# Side-chain choices for a minibinder against an acetyltransferase domain

How can a small protein cover greasy side chains while satisfying the charged and polar groups between them? That is the problem posed by this site on an N-acetyltransferase domain-containing protein from Actinomycetes, where a helix lies beside strands. All structures and binding effects described here are computed, not measured.

Target sequence: MLIREATTADWPGIWAVLEPIIRAGETYTFPRDAHQDTIRTAWMPADAAVSENDAATPARPTRTFVVTEETGGTSAPMIVASAQLHPNFPGAGSHIANASFAVHPDHEGKGYGRLLAHHVLNAAFADDYAAMVFNAVVESNTGAVYLWESLGFGIMTTIPGAFLHPVLGPVGLHTMYKALHA

The 91-residue starting binder: SGREKFASIEISKDFKKAIELAREAVANGSDDDSAIPSLFLEGEDFDEDVVDEVRKFAKALVKMVKKGASEEELLDEAFKFQQRVLLIKKR

Computed backbone of the complex, before any changes:
Amino acid sequence: MLIREATTADWPGIWAVLEPIIRAGETYTFPRDAHQDTIRTAWMPADAAVSENDAATPARPTRTFVVTEETGGTSAPMIVASAQLHPNFPGAGSHIANASFAVHPDHEGKGYGRLLAHHVLNAAFADDYAAMVFNAVVESNTGAVYLWESLGFGIMTTIPGAFLHPVLGPVGLHTMYKALHA
Amino acid sequence: SGREKFASIEISKDFKKAIELAREAVANGSDDDSAIPSLFLEGEDFDEDVVDEVRKFAKALVKMVKKGASEEELLDEAFKFQQRVLLIKKR
């Protein structure tokens, strides 16, 4: 098992992780029928040029990570999870991190999500973010809520009924937050 | 530099090796943590506070393994250790 920065060659493997989650429509706000290219642009953006004249605001490009596992043969390692780390807002809001995480449904419950979350949190710390926020954690995703709370995130607010779950109907969206510096 | 190592995502390989060394020390009854610090302190001279944190981490890993800590608990401690070192570098 290996965690590393993603390259553009990893996109087919990352898409194999993301597609079943997006199509299920239970945890992400992407349209369930979103085109692969739309998701690729969101998940692995080509970052805009950073202003060289803003020395007081460190450049923080989007970083994309993968978790790989050995396949037990001559095949390349399989991507089982991915995450992205990026500024939550541009400009004056860029010192707060946001991140998104995905574990392939067939590989849930193996600790990949927690391992990847640890790496991304420490990467955010090393990239000098003051905090991390998740804008839209689906209330019914109790596994993710438990994970984030165990890593020191708190629920700042819940917008009632703000997510249309395909089975449960309207459920809440949590805003979750963790300061990265004591 | 020493800071670059602790900021790198590649440090997870050193965490896995440190845990392996701690498990070996407990399994053979030595409880010897002295091989672990070299995984993190190779290269240039390090700040004394960083050296102290690495040594504390090595002792904590062996102690946790003796108490039956899970792989997940050991990795949690390793990432907390990484964060404490990164905090020193920001002083």

Each mutant is made from, and compared with, the baseline: the best design so far.

## K90H

Binder Lys90, in helix 4, pairs with target Asp128, touches Phe125 and His181, and hydrogen-bonds to the Phe125 backbone. Can histidine substitute?

Prediction: The mutant is predicted to bind worse, with no reliable placement. Histidine is shorter and mostly neutral, so reach or charge may matter.

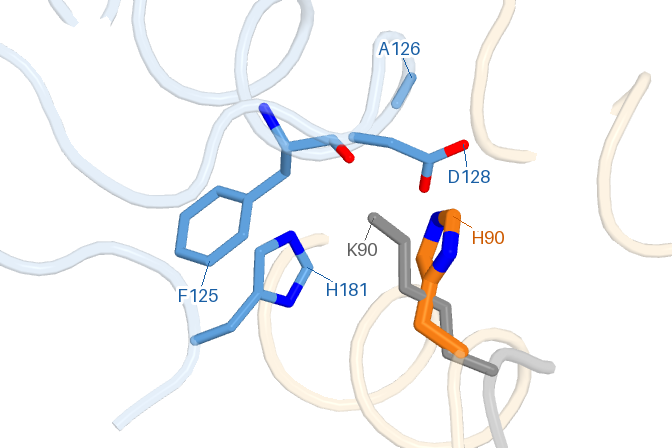
K90H, with the old side chain gray, the new one orange, and target Phe125, Asp128 and His181 blue. Each close-up shows one of several predicted models, with close polar atoms joined by dashes; the description keeps to bonds found in a majority of the models.

## K90R

What if arginine replaces the same lysine beside target Phe125 and Asp128?

Prediction: Predicted binding is essentially unchanged, and Lys90 stays. Arg90 only grazes target His181, while binder Lys16 gains a hydrogen bond to the target's Met1 backbone. The salt bridge therefore seems dispensable.

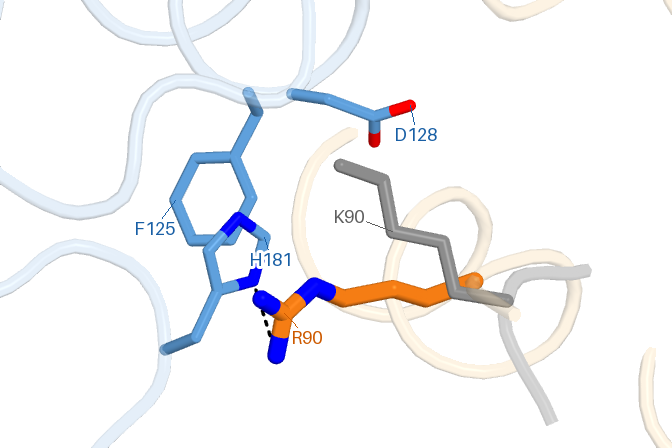
K90R beside target Phe125, Asp128 and His181.

## I9S/F79E/Q83Y

The binder's loop residue Ile9 touches target Ile3, Phe65 and His119. In binder helix 4, Phe79 lies against target Leu115, His118 and His119, and Gln83 against target Phe125. What follows from changing all three?

Prediction: Predicted binding is reduced, and the complex is uncertain. Putting a charge in place of the Phe79 ring may be costly, but no change is isolated.

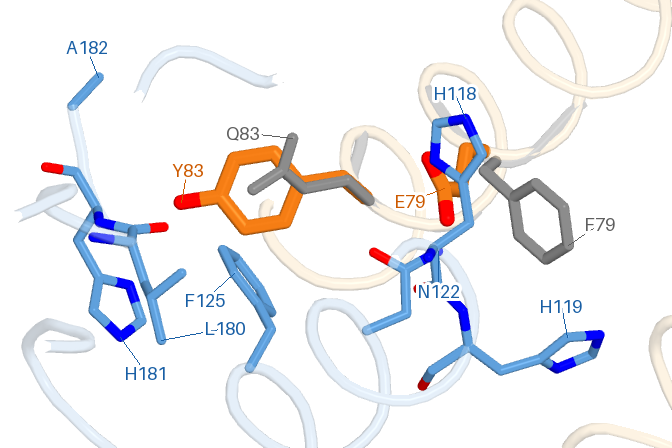
F79E and Q83Y laid onto the baseline pose, near target His118, His119 and Phe125.

## F79W

Besides its ring contacts, binder Phe79 makes a backbone hydrogen bond with target Asn122. How does tryptophan fare here?

Prediction: It is predicted to bind worse. No dependable pose emerges, perhaps because the double ring is too bulky.

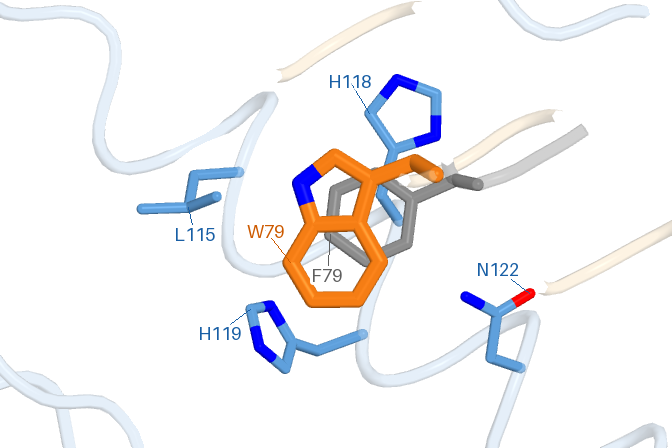
F79W among target Leu115, His118, His119 and Asn122.

## I9S

Binder Ile9 rests on target Ile3, Phe65 and His119. What does small, polar serine do on its own?

Prediction: Predicted binding is greatly improved, and I9S enters the baseline. Ser9 hydrogen-bonds to Glu5 on a target strand, and binder Ser12 to the target's Ile3 backbone. Binder Leu75 also meets target Leu115.

There are apparent costs: binder Glu72 loses its salt bridge to target Arg114, binder Lys80 approaches that like charge, and binder Gln83 leaves target Phe125. Serine probably lets the binder reseat against the strand, outweighing these losses.

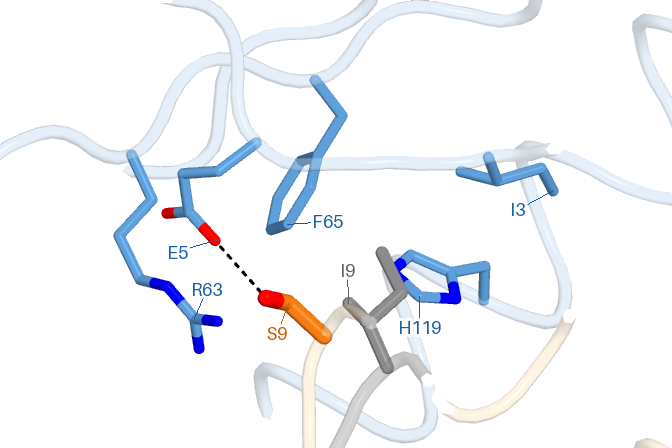
I9S near target Ile3, Glu5, Phe65 and His119.

## F79D

Binder Phe79 now touches target Ile3 as well as Leu115, His118 and His119. What happens with aspartate?

Prediction: The mutant is predicted to bind far worse and cannot be placed reliably. A short carboxylate likely leaves this patch unfilled and is costly to remove from water.

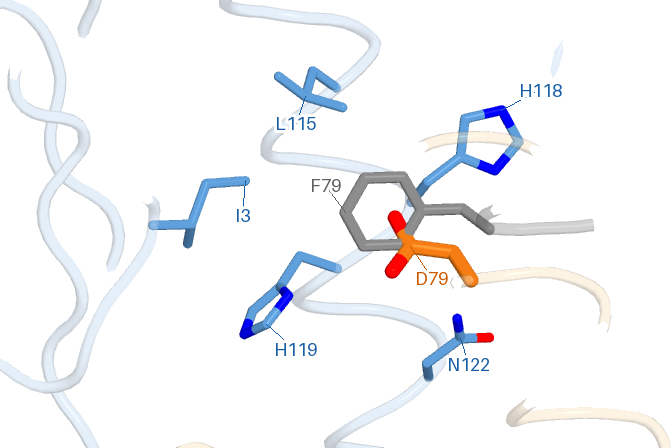
F79D among target Ile3, Leu115, His118 and His119.

## S8L/E10L/K13L

Binder Ser8, in the loop, brushes target His119. In binder helix 2, Glu10 skims target Arg4 and Glu5, and Lys13 rests on target Leu2. How do three leucines compare?

Prediction: Predicted binding falls sharply, leaving no trustworthy pose. The modest original contacts do not explain so large a loss.

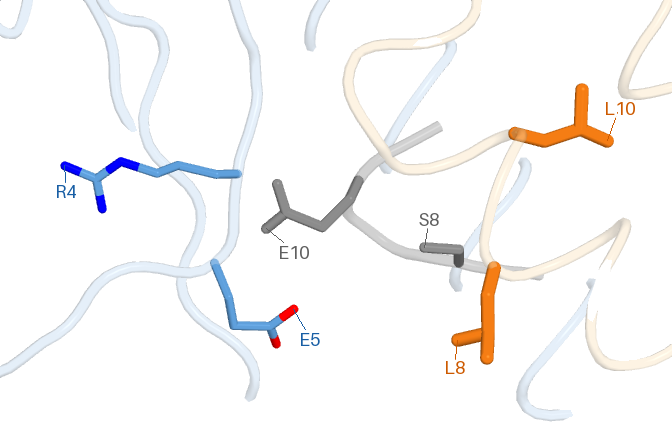
S8L and E10L laid onto the baseline pose, beside target Arg4 and Glu5.

## F79Y/Q83Y/L87E

Along binder helix 4, Phe79 covers the patch around target His119, Gln83 grazes target Asn122, and Leu87 touches target Phe125. What do two tyrosines and a glutamate bring?

Prediction: This mutant is predicted to bind better, and all three changes carry forward. Tyr79 gives up target Leu115 but hydrogen-bonds to His119. Tyr83 lies against target Phe125 and bonds to the Leu180 backbone, while Glu87 keeps the Phe125 contact. Binder Lys16 and Leu86 gain contacts with target Leu2 and Ala126, respectively. Rings bearing hydroxyls plausibly suit this mixed surface, though the credit cannot be divided.

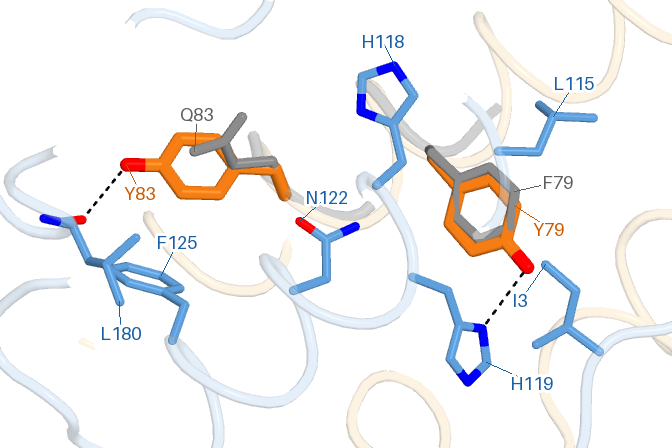
F79Y and Q83Y with target His119, Asn122, Phe125 and Leu180.

## E10Y/D76N/L86W

Binder Glu10 lightly touches target Arg4 and Glu5. In binder helix 4, Asp76 pairs with target Arg114 and hydrogen-bonds to His118, while Leu86 contacts target Asn122, Phe125 and Ala126. What is the combined effect of replacing them?

Prediction: Predicted binding is greatly reduced, with no convincing arrangement. Lost charge at position 76 or crowding at 86 could be responsible.

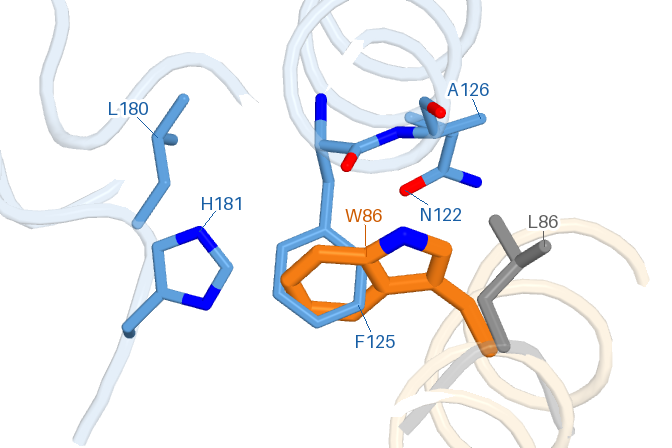
L86W laid onto the baseline pose, near target Asn122, Phe125 and Ala126.

## D76E

Binder Asp76 links target Arg114 and His118. Does lengthening it by one methylene matter?

Prediction: Predicted binding is improved, so Glu76 joins the baseline. It keeps the salt bridge and hydrogen bond and now also nestles against both residues. Binder Lys80 no longer sits close to target Arg114. The extra reach probably allows snugger packing with less repulsion.

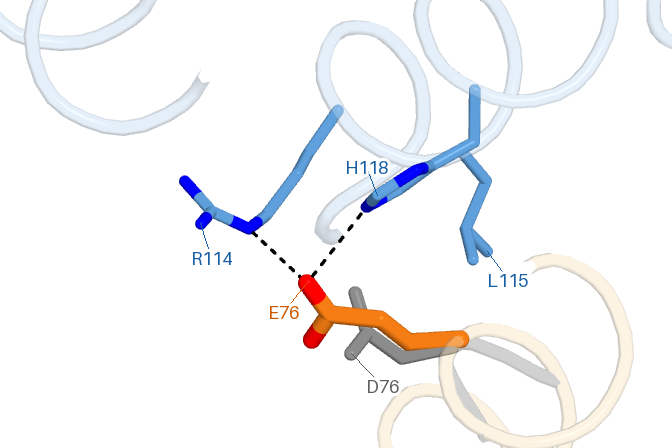
D76E beside target Arg114, Leu115 and His118.

## A7R/E10L/S12Q

Binder Ala7, in helix 1, brushes target Ala126, and binder Glu10 skims target Arg4 and Glu5. Binder Ser12, in helix 2, bonds to the target's Ile3 backbone. How does this trio of changes fare?

Prediction: The mutant is predicted to bind worse. Gln12 keeps the backbone bond, but Arg7 and Leu10 find no lasting partner. Despite gains elsewhere, binder Ser9 and Lys13 lose target Glu5 and Leu2, respectively, which may explain the decline.

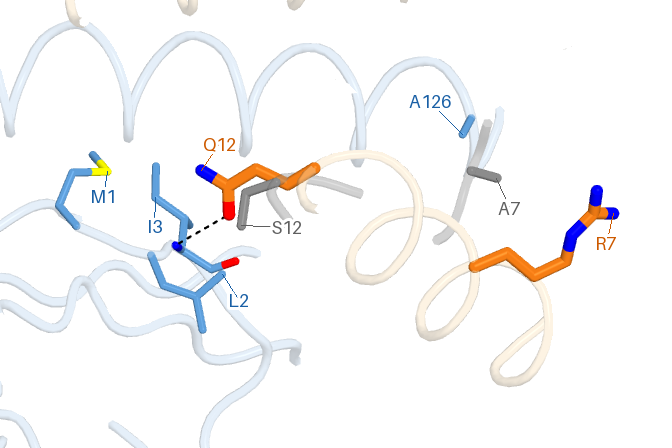
S12Q and A7R with target Met1, Leu2, Ile3 and Ala126.

## E76Q

Binder Glu76 engages target Arg114 and His118. Can glutamine, similar in shape but neutral, do the same?

Prediction: Predicted binding is sharply reduced, and the pose becomes uncertain. An amide can hydrogen-bond but cannot form a salt bridge, suggesting that the charge is important.

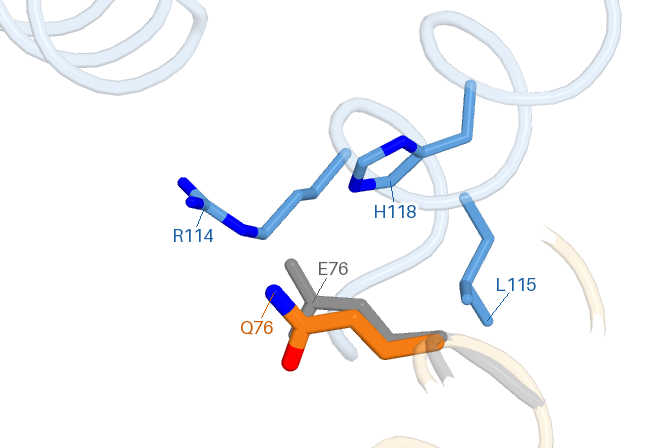
E76Q laid onto the baseline pose, beside target Arg114 and His118.

## S9A/E72Y/Q82R

Binder Ser9 and Gln82 hydrogen-bond to target Glu5 and Asn122, respectively. Binder Glu72, in helix 4, grazes target Lys110, Gly111 and Leu115. What results from exchanging all three?

Prediction: This combination is predicted to bind far worse. Tyr72 settles against target Gly111 and Leu115, and Arg82 still touches target Asn122, but Ala9 only brushes target Ile3 and Arg4. Losing both hydrogen bonds probably outweighs the added packing.

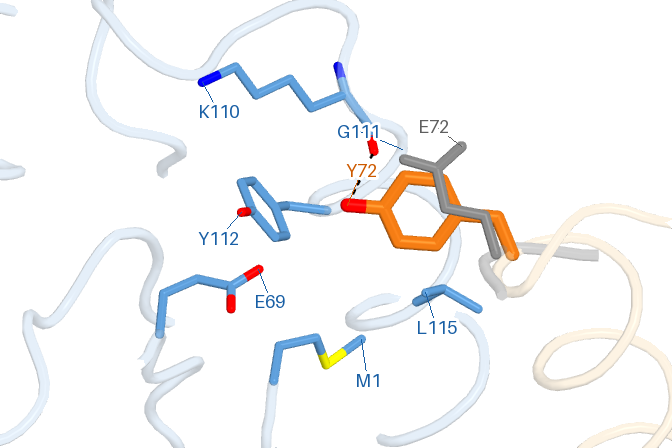
E72Y near target Lys110, Gly111 and Leu115.

## I11Y

Binder Ile11, in helix 2, just reaches target His119. What does tyrosine do there?

Prediction: Predicted binding is reduced. Tyr11 makes no steady target contact. Although contacts appear elsewhere, binder Ser12 and Tyr79 lose packing against target Ile3, hinting at an indirect shift.

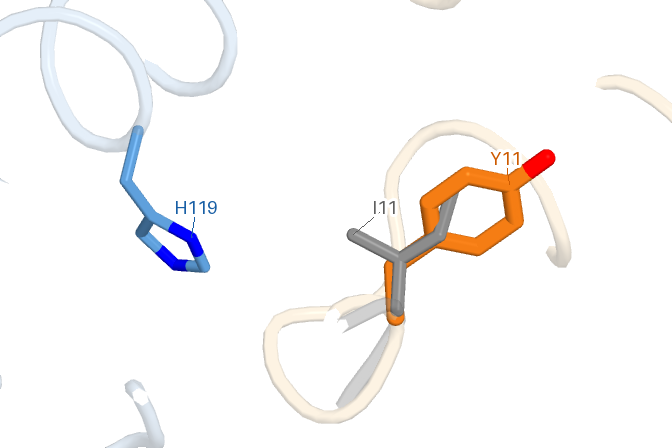
I11Y near target His119.

## S9Y/E76Y/Y79V

Binder Ser9, Glu76 and Tyr79 bond to target Glu5, Arg114 and His119, respectively. What if rings go to the first two positions and valine to the third?

Prediction: The mutant is predicted to bind much worse, without a credible pose. Disturbing three polar pairings together is a likely cause, though their shares are unknown.

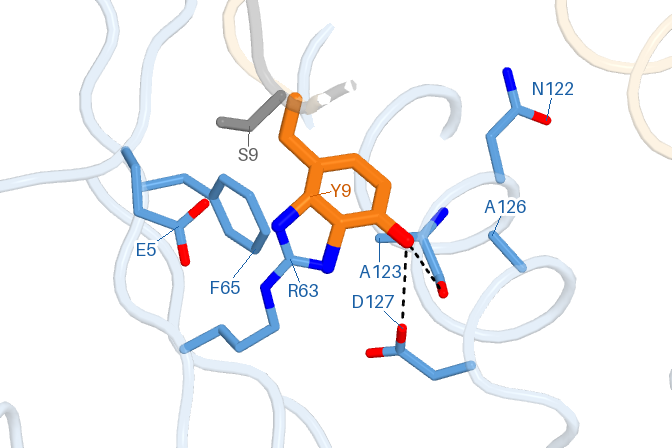
S9Y near target Glu5, Arg63 and Phe65.

## E87D

Binder Glu87 touches target Phe125 and Ala182. Does a shorter acid make a difference?

Prediction: Predicted binding is about the same, and Glu87 stays. Asp87 keeps only the Phe125 contact, while binder Tyr83 bonds to the target's Leu180 backbone. Length seems to matter little here.

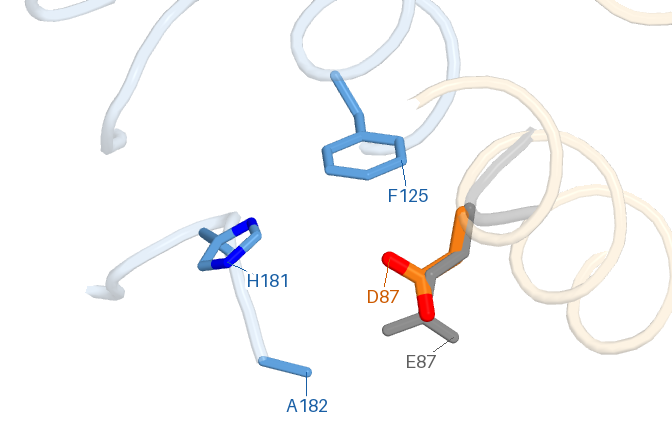
E87D beside target Phe125, His181 and Ala182.

## What this target wants from a binder

The best design carries I9S/D76E/F79Y/Q83Y/L87E and is predicted to bind far better than the start, with a confidently modelled interface.

Its sequence: SGREKFASSEISKDFKKAIELAREAVANGSDDDSAIPSLFLEGEDFDEDVVDEVRKFAKALVKMVKKGASEEELLEEAYKFQYRVLEIKKR

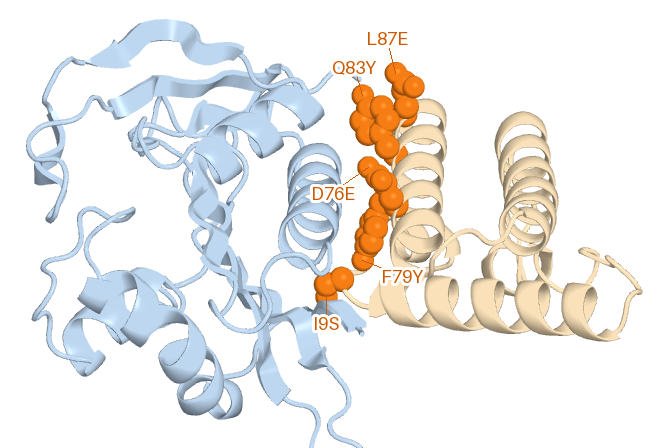
The final complex, with the target pale blue, the binder pale orange and side chains that differ from the start as orange spheres.

Along the target strand, the predictions favor a small hydrogen-bonding residue, serine, at binder position 9 facing target Glu5, accompanied by binder Ser12 on the target's Ile3 backbone. Along the target helix, they favor an acid at binder position 76, preferably glutamate, against target Arg114 and His118, and a single aromatic ring at 79 against target His118 and His119.

Binder Tyr79, Tyr83 and Glu87 are supported only as a set, the latter two joining Leu86 and Lys90 around target Phe125. Aspartate at binder position 87 and arginine at 90 appear tolerated. The predictions argue against neutralizing position 76, putting an acid or tryptophan at 79, and using isoleucine at 9, tyrosine at 11 or histidine at 90.